# Replacements in a nanobody directed at a Rieske domain-containing protein

The target was a Rieske domain-containing protein from Candidatus Curtissbacteria.

Target sequence: MPRVKVAFFNEIAEGGLKKVEAGGEPIALYKLGGQIYATSNTCTHEGCIIDENHQMHNDVVECTCHGSQFDIKTGAVILPPAIEPLKTYKTEVVGEEIYVEV

Starting nanobody, numbered sequentially along the chain: QLQLVETGGGLVKPGGSLRLSCVVSGFTVSDYAMAWVRQAPGKELEWVSTINQGRGRTYYEDSVRGRFTISTDNAKNTLYLQMSSLKPEDTAVYYCARYRFDEELKLAVFDPWGQGTQVTVSS

Here is the predicted structure of the unmutated complex.
Amino acid sequence: MPRVKVAFFNEIAEGGLKKVEAGGEPIALYKLGGQIYATSNTCTHEGCIIDENHQMHNDVVECTCHGSQFDIKTGAVILPPAIEPLKTYKTEVVGEEIYVEV
Amino acid sequence: QLQLVETGGGLVKPGGSLRLSCVVSGFTVSDYAMAWVRQAPGKELEWVSTINQGRGRTYYEDSVRGRFTISTDNAKNTLYLQMSSLKPEDTAVYYCARYRFDEELKLAVFDPWGQGTQVTVSS
């Protein structure tokens, strides 16, 4: 079973972020425009914990430890010092529940 | 033609100070995130500091935080790095650079960057 229930849709504010765990992996969930996106919760620069050290800019998450920025939909590095993208995960909303594919 | 010119490097004793300057032409410094990076002899490039004027933020590599200050003078289109409490391990060539996301490569790149200025911290 690759899909894990991780949260309720209404637990995440629009434009906000929530940390969850699935398959032993720390995952950041984002709500933007009523859609749910998911990335690793660990910055690829030096392992900073994103949900504790972030600022949101629409579809970009800024890790505030060193200022790396990532696209929340693709994980792509928008701004260094990070050079590797964040891992992304498929999400599905069923009723009021959010599932993540691990 | 895009150009970044670093100046202000030199020889300084441990505990000393230097201010590096980066004069920018061909683009407006306040429109981009700008960085200082350095390369010590035999080492890989190391990110030092970023200023993102659009977000109102500055960031520093952990070993320089509290000792180095990144800033700009937008009227002169110039980026600065004020370095104090310098240590032998700060010895490197220092480059200023502009950040840019390359849509075709899907990577953040430094483009352009300068020729560098040598900083040597030695007794």

All structures and binding effects were computed, and confirming them would take experiments.

## Design 1

The variant with phenylalanine in place of Arg55 and lysine in place of Tyr59, assessed against the target, showed a loss in predicted affinity. Both replacements lay in CDR2. Neither this variant nor the starting nanobody could be placed reliably on the target, so no contact explained the loss.

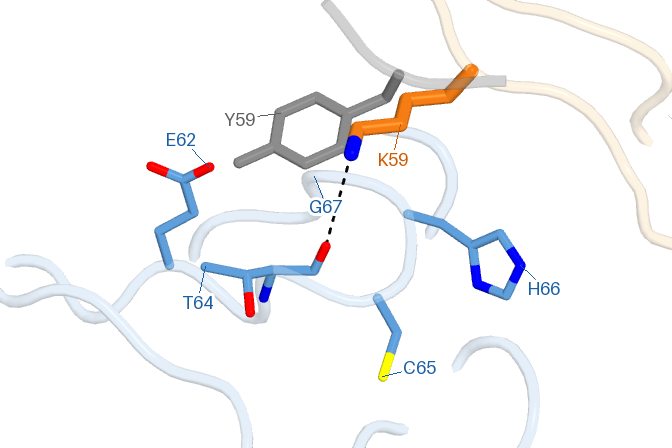
Lysine (orange, new) in place of Tyr59 (gray, old), with target Glu62, His66 and Gly67 (blue). Only one of the repeated predictions is pictured each time, with dashes for its possible hydrogen bonds; the description keeps to bonds found in a majority of the models.

## Design 2

Asparagine in place of Arg55 (CDR2) and tyrosine in place of Phe101 (CDR3) left the predicted stability of the complex about unchanged. Removing a charge and adding a hydroxyl did not settle the binding orientation, and the starting nanobody remained the working design.

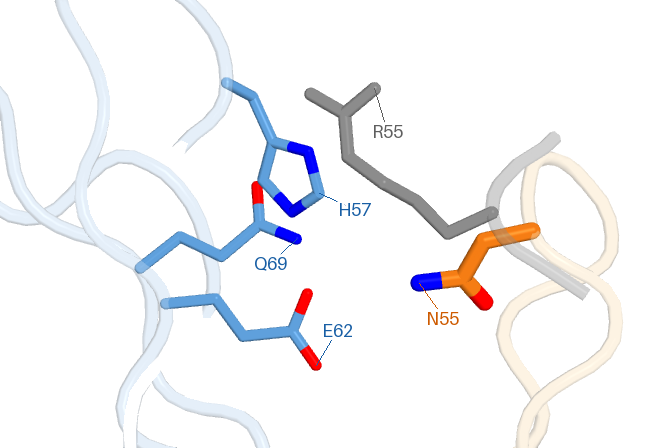
Asparagine in place of Arg55, with target His57, Glu62 and Gln69.

## Design 3

Given isoleucine in place of Arg55, glutamate in place of Asp102 and methionine in place of Ala108, the variant was expected to fall short of the working design in binding. CDR2 lost a charge and two CDR3 side chains grew longer, but the modelled complex was too uncertain to show which mattered.

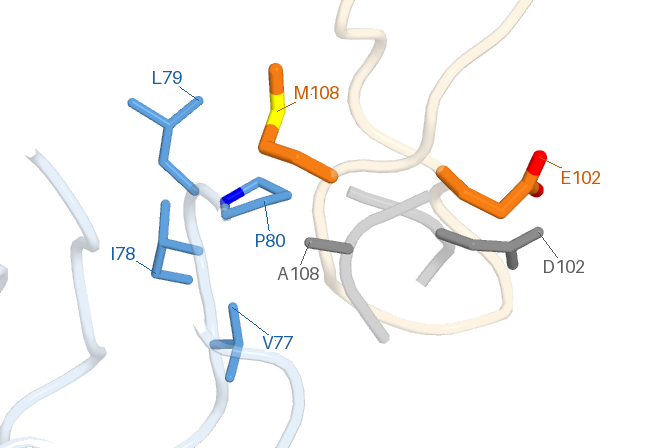
Methionine in place of Ala108 and glutamate in place of Asp102, with target Val77 to Pro80.

## Design 4

With glutamine in place of Arg55, asparagine in place of Arg57 and threonine in place of Tyr59, the nanobody behaved in the prediction as a weaker binder. These smaller, neutral CDR2 residues gave no dependable binding geometry to interpret, and the starting sequence was kept.

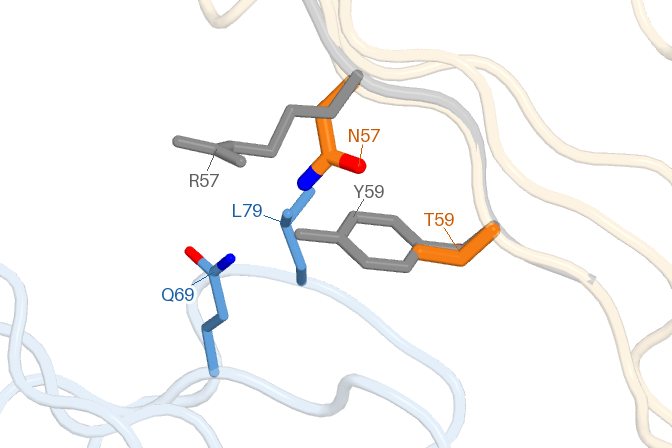
Threonine in place of Tyr59 and asparagine in place of Arg57, with target Gln69 and Leu79 and the old binder overlaid on the new pose.

## Design 5

With serine in place of Asn52, phenylalanine in place of Tyr99 and proline in place of Phe101, the target was predicted to be held far more tightly. A well-defined complex emerged. Phe99 in CDR3 lay against the target loop of Val77, Ile78, Leu79 and Pro80, Ser52 in CDR2 met target Leu79, and Pro101 grazed target Val77.

A ring without a hydroxyl plausibly suited this hydrophobic stretch, although no single replacement could be credited. All three entered the working design.

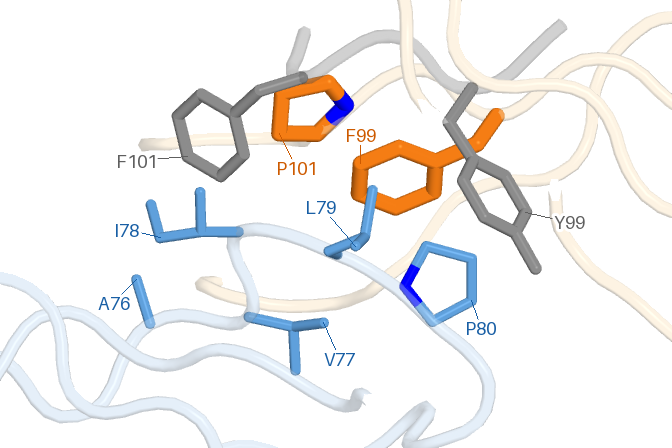
Phenylalanine in place of Tyr99 and proline in place of Phe101, with target Ala76 to Pro80.

## Design 6

Threonine in place of Tyr59 and tryptophan in place of Phe99 brought a large loss in computed affinity. Tyr59 had rested against target Glu62, His66, Gly67 and Leu79, and Phe99 against the hydrophobic loop, whereas the variant had no reliable placement. Threonine may have been too short, or tryptophan too bulky.

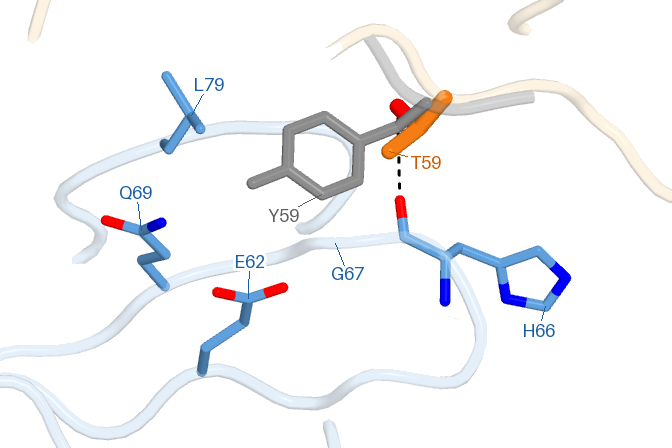
Threonine in place of Tyr59, with target Glu62, His66, Gly67 and Leu79.

## Design 7

Leucine in place of Val29 and serine in place of Leu105 were predicted to stabilize the complex. The contacts did not explain why: residue 29 in CDR1 had no persistent contact with the target, and residue 105 in CDR3 only brushed target Pro85 before and after. Both replacements were carried forward.

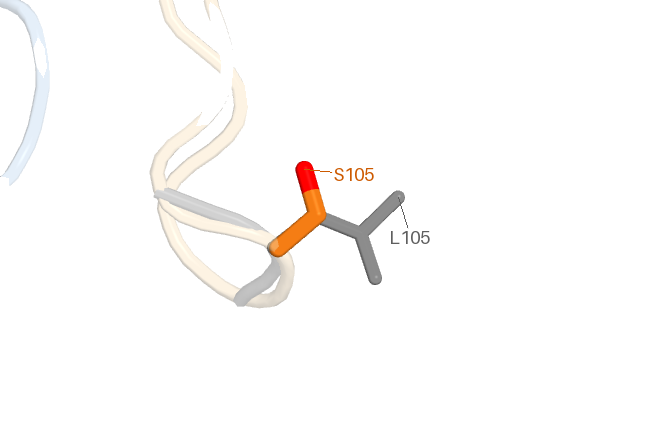
Serine in place of Leu105, with no target residue near enough to draw.

## Design 8

Given asparagine in place of Arg57 and tyrosine in place of Phe99, the variant was expected to bind less well than the working design. Arg57 had formed a salt bridge with target Glu62, while asparagine found no steady partner. Tyr99 hydrogen-bonded to the backbone of target Val77 and still lay against Ile78 to Pro80. Burying a hydroxyl means stripping away its water, a cost the new bond may not have repaid, though the two replacements were not separated.

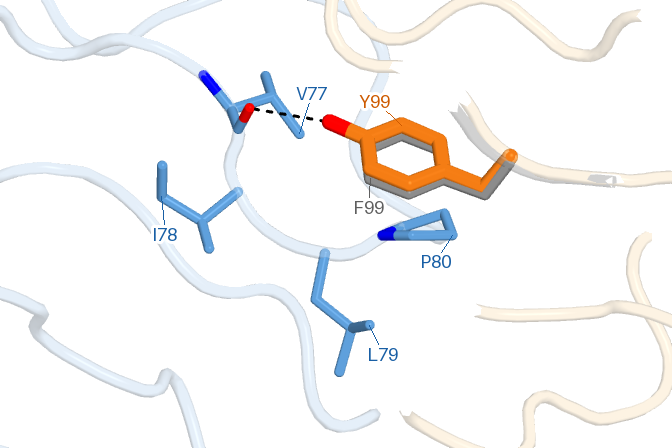
Tyrosine in place of Phe99, with target Val77 to Pro80.

## Design 9

The variant with arginine in place of Ser52, tyrosine in place of Phe99 and proline in place of Lys106 was modelled as a severely compromised binder. Its position on the target became uncertain. Lys106 had contacted target Ala76 and Pro85 and shared a main-chain hydrogen bond with Val77, which proline, rigid and lacking an amide hydrogen, might have disturbed. Arginine or tyrosine could also have fitted poorly beside target Leu79.

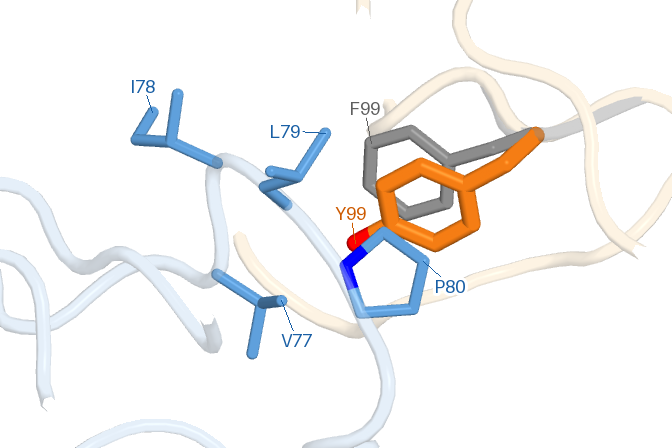
Tyrosine in place of Phe99, overlaid on the earlier design's pose, with target Val77 to Pro80.

## Design 10

Were tyrosine adopted in place of Phe99 and proline in place of Ala108, the predicted hold on the target would be far weaker. Proline preserved alanine's packing against target Val77 and Ile83 but not its main-chain hydrogen bond with Ile83. Tyr99 gained hydrogen bonds to the target backbone from Val77 to Leu79, as did Lys106 at Thr74, so added polar contacts did not ensure a better design.

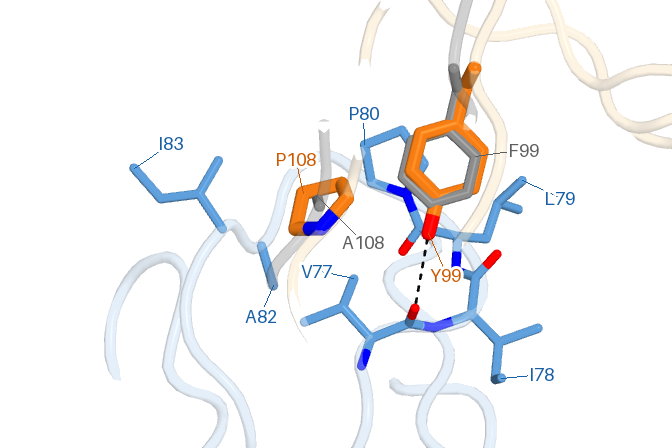
Tyrosine in place of Phe99 and proline in place of Ala108, with target Val77 to Pro80 and Ile83.

## Design 11

The variant with glutamine in place of Arg57 and methionine in place of Ala108 lost predicted affinity. The salt bridge to target Glu62 disappeared, and Met108 touched target Val77 but neither packed against Ile83 nor bonded to its backbone. Binder Lys106 and Leu107 also lost their packing with target Pro85 and Glu84, respectively, suggesting that the longer side chain had displaced this part of CDR3.

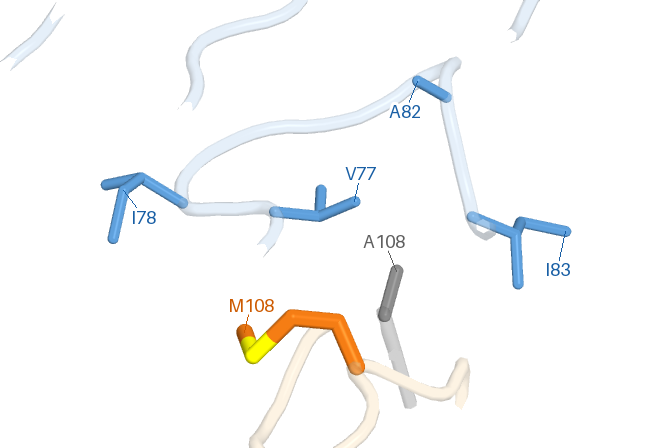
Methionine in place of Ala108, with target Val77, Ile78, Ala82 and Ile83.

## Design 12

Tyrosine in place of Phe99 and leucine in place of Phe110 greatly destabilized the modelled complex. Phe110 in CDR3 had leaned on target Pro80, whereas leucine made no lasting contact. Tyr99 retained only Pro80 of the target's hydrophobic loop, and Ala108 no longer packed against target Ile83. The two phenylalanines may have worked together to seat CDR3.

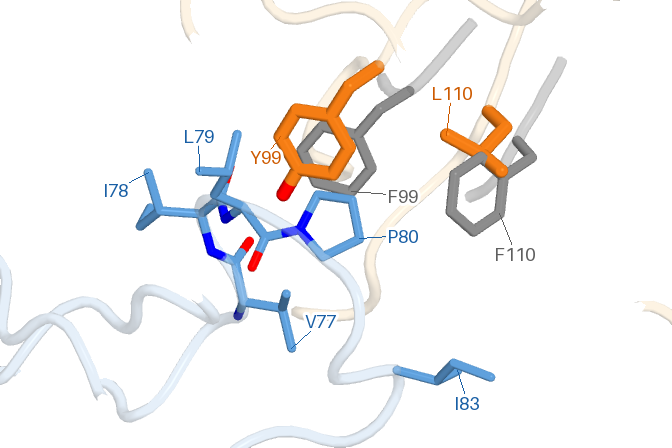
Tyrosine in place of Phe99 and leucine in place of Phe110, with target Val77 to Pro80 and Ile83.

## Design 13

Given aspartate in place of Tyr59, methionine in place of Phe99 and tyrosine in place of Phe110, binding was expected to fall far short of the working design. No trustworthy arrangement was found. All three original rings had packed against the target, and Tyr59 had also hydrogen-bonded to target Glu62. Aspartate might have been repelled by that glutamate, but its share of the loss was unknown.

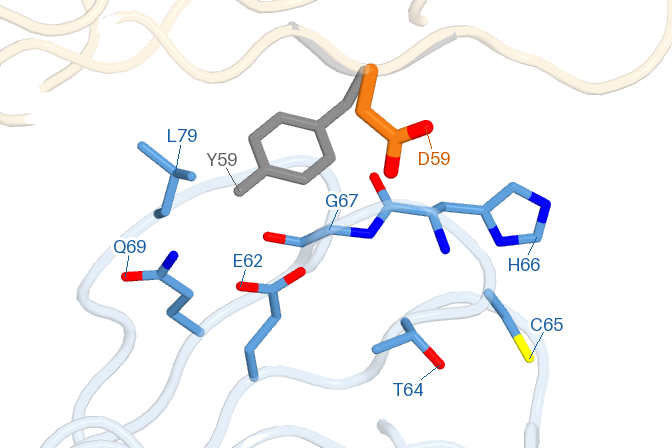
Aspartate in place of Tyr59, overlaid on the earlier design's pose, with target Glu62, His66, Gly67 and Leu79.

## Design 14

With methionine in place of Phe99 and asparagine in place of Lys106, the nanobody behaved computationally as a much poorer binder. The complex became ill-defined, so the former contacts with target Ala76 to Pro80 and Pro85 could not be followed. Flexible methionine, although hydrophobic, may have substituted poorly for a flat ring.

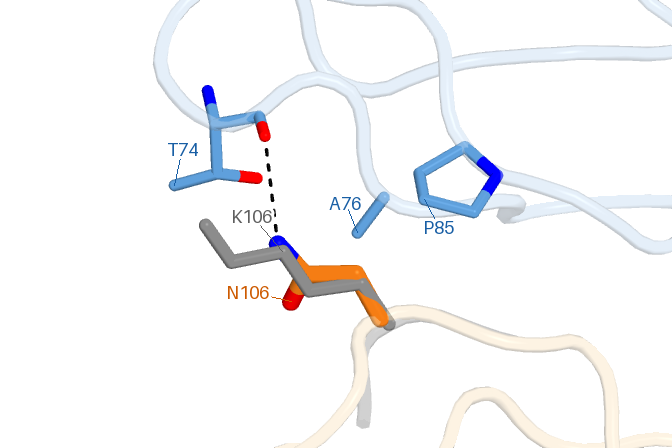
Asparagine in place of Lys106, with target Thr74, Ala76 and Pro85.

## Design 15

With leucine in place of Arg57, alanine in place of Pro101 and asparagine in place of Lys106, the target was expected to be held much more weakly. The salt bridge to target Glu62 was lost, yet Ala101 and Asn106 kept their predecessors' contacts, including the main-chain bond from residue 106 to target Val77. The contacts hardly accounted for so large a loss; removing proline may have loosened CDR3.

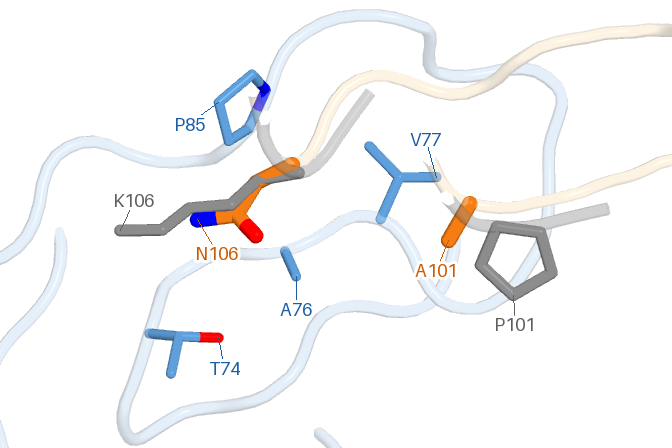
Asparagine in place of Lys106 and alanine in place of Pro101, with target Thr74, Ala76, Val77 and Pro85.

## Design 16

Tyrosine in place of Phe99 and phenylalanine in place of Pro101 produced a large drop in predicted affinity. Both restored starting residues beside target Val77, and the binding orientation again became unresolved. Ser52 was still present, which implied that Phe99, Pro101 or both had been needed for the gain in design 5.

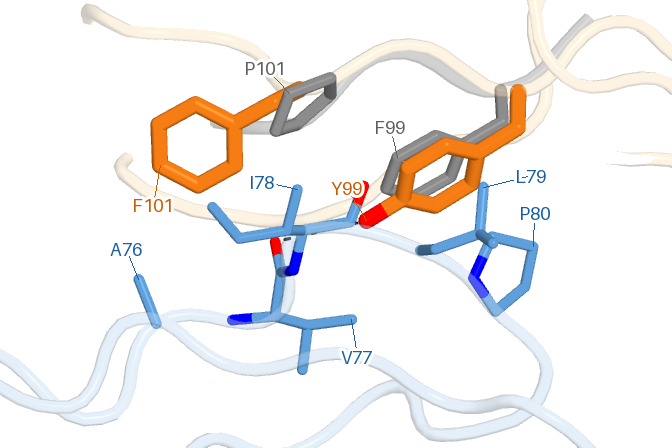
Tyrosine in place of Phe99 and phenylalanine in place of Pro101, with target Ala76 to Pro80.

## Design 17

Serine in place of Gln53, tyrosine in place of Phe99 and proline in place of Ala108 were predicted to destabilize the complex greatly. Neither residue at position 53 in CDR2 engaged the target consistently. Much as in design 10, Tyr99 bonded to the backbone of target Val77 and Ile78, while Pro108 lacked the main-chain bond with target Ile83.

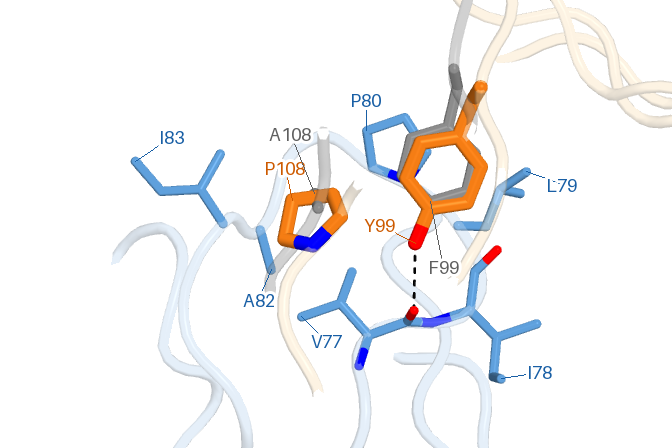
Tyrosine in place of Phe99 and proline in place of Ala108, with target Val77 to Pro80, Ala82 and Ile83.

## Design 18

Given phenylalanine in place of Leu29 and arginine in place of Leu107, the variant was expected to surpass the working design in binding. Leu107 had simply rested against target Glu84. Arginine kept that contact, reached target Ile83 and formed a salt bridge with Glu84. Charge pairing was the likelier cause, since residue 29 still had no steady target contact, though an indirect effect was possible. Both replacements were retained.

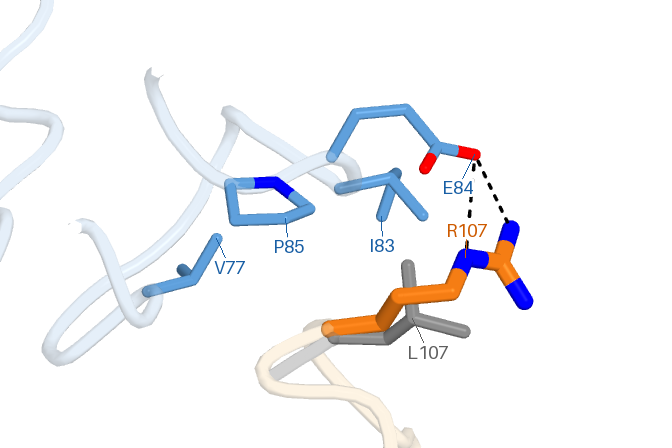
Arginine in place of Leu107, with target Val77, Ile83, Glu84 and Pro85.

## Design 19

The variant with glutamine in place of Arg57 and glycine in place of Ala108 was modelled as an improved binder and became the working design. Gln57 gave up arginine's salt bridge to target Glu62 and hydrogen bond to target Gln55. Gly108 lost alanine's packing but kept the main-chain bond with target Ile83. Lys106 gained packing against target Thr74, while Arg107 lost it against Ile83.

Gln57 had also appeared in design 11, with methionine at 108 and the opposite outcome. Glycine may therefore have let the backbone settle more favorably, although the two backgrounds differed.

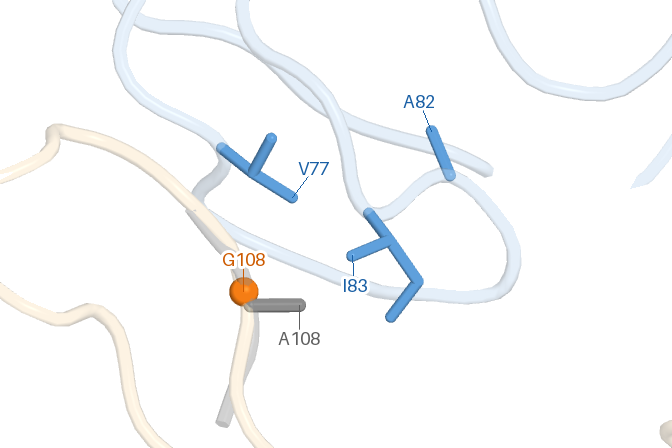
Glycine in place of Ala108, with target Val77, Ala82 and Ile83.

## Final design and target preferences

Design 19 was the best overall, with far stronger predicted binding than the starting nanobody. It carried Phe29, Ser52, Gln57, Phe99, Pro101, Ser105, Arg107 and Gly108.

Final sequence: QLQLVETGGGLVKPGGSLRLSCVVSGFTFSDYAMAWVRQAPGKELEWVSTISQGRGQTYYEDSVRGRFTISTDNAKNTLYLQMSSLKPEDTAVYYCARFRPDEESKRGVFDPWGQGTQVTVSS

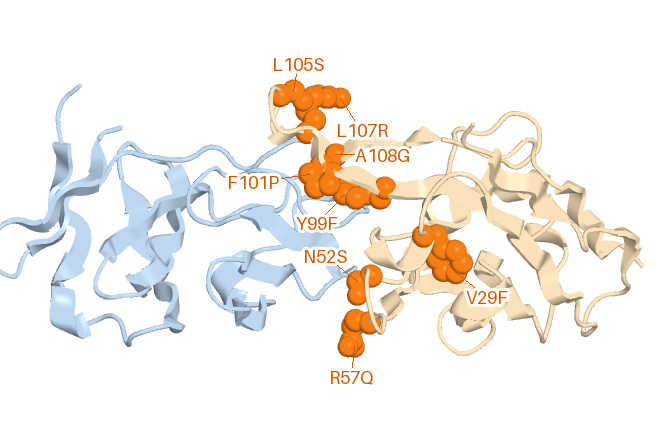
The whole final complex, with the target pale blue, the binder pale orange and side chains differing from the start as orange spheres.

The predictions favored covering the target's Val77 to Pro80 loop with phenylalanines at binder positions 99 and 110, accompanied by proline at 101 and the small Thr50 and Ser52. Nearby, binder Tyr59 supplied ring packing and a hydrogen bond to target Glu62. From the framework, Trp47 lay against target His66 and Pro81, and Asp62 hydrogen-bonded to His66.

Along CDR3, they favored main-chain hydrogen bonds from Lys106 to target Val77 and from a very small residue at 108 to target Ile83, with arginine at 107 facing target Glu84. The salt bridge from binder position 57 was dispensable.

The choices to avoid, all tested only alongside other replacements, were tyrosine, tryptophan or methionine at 99, methionine or proline at 108, loss of the ring at 59, and replacement of Pro101, Lys106 or Phe110.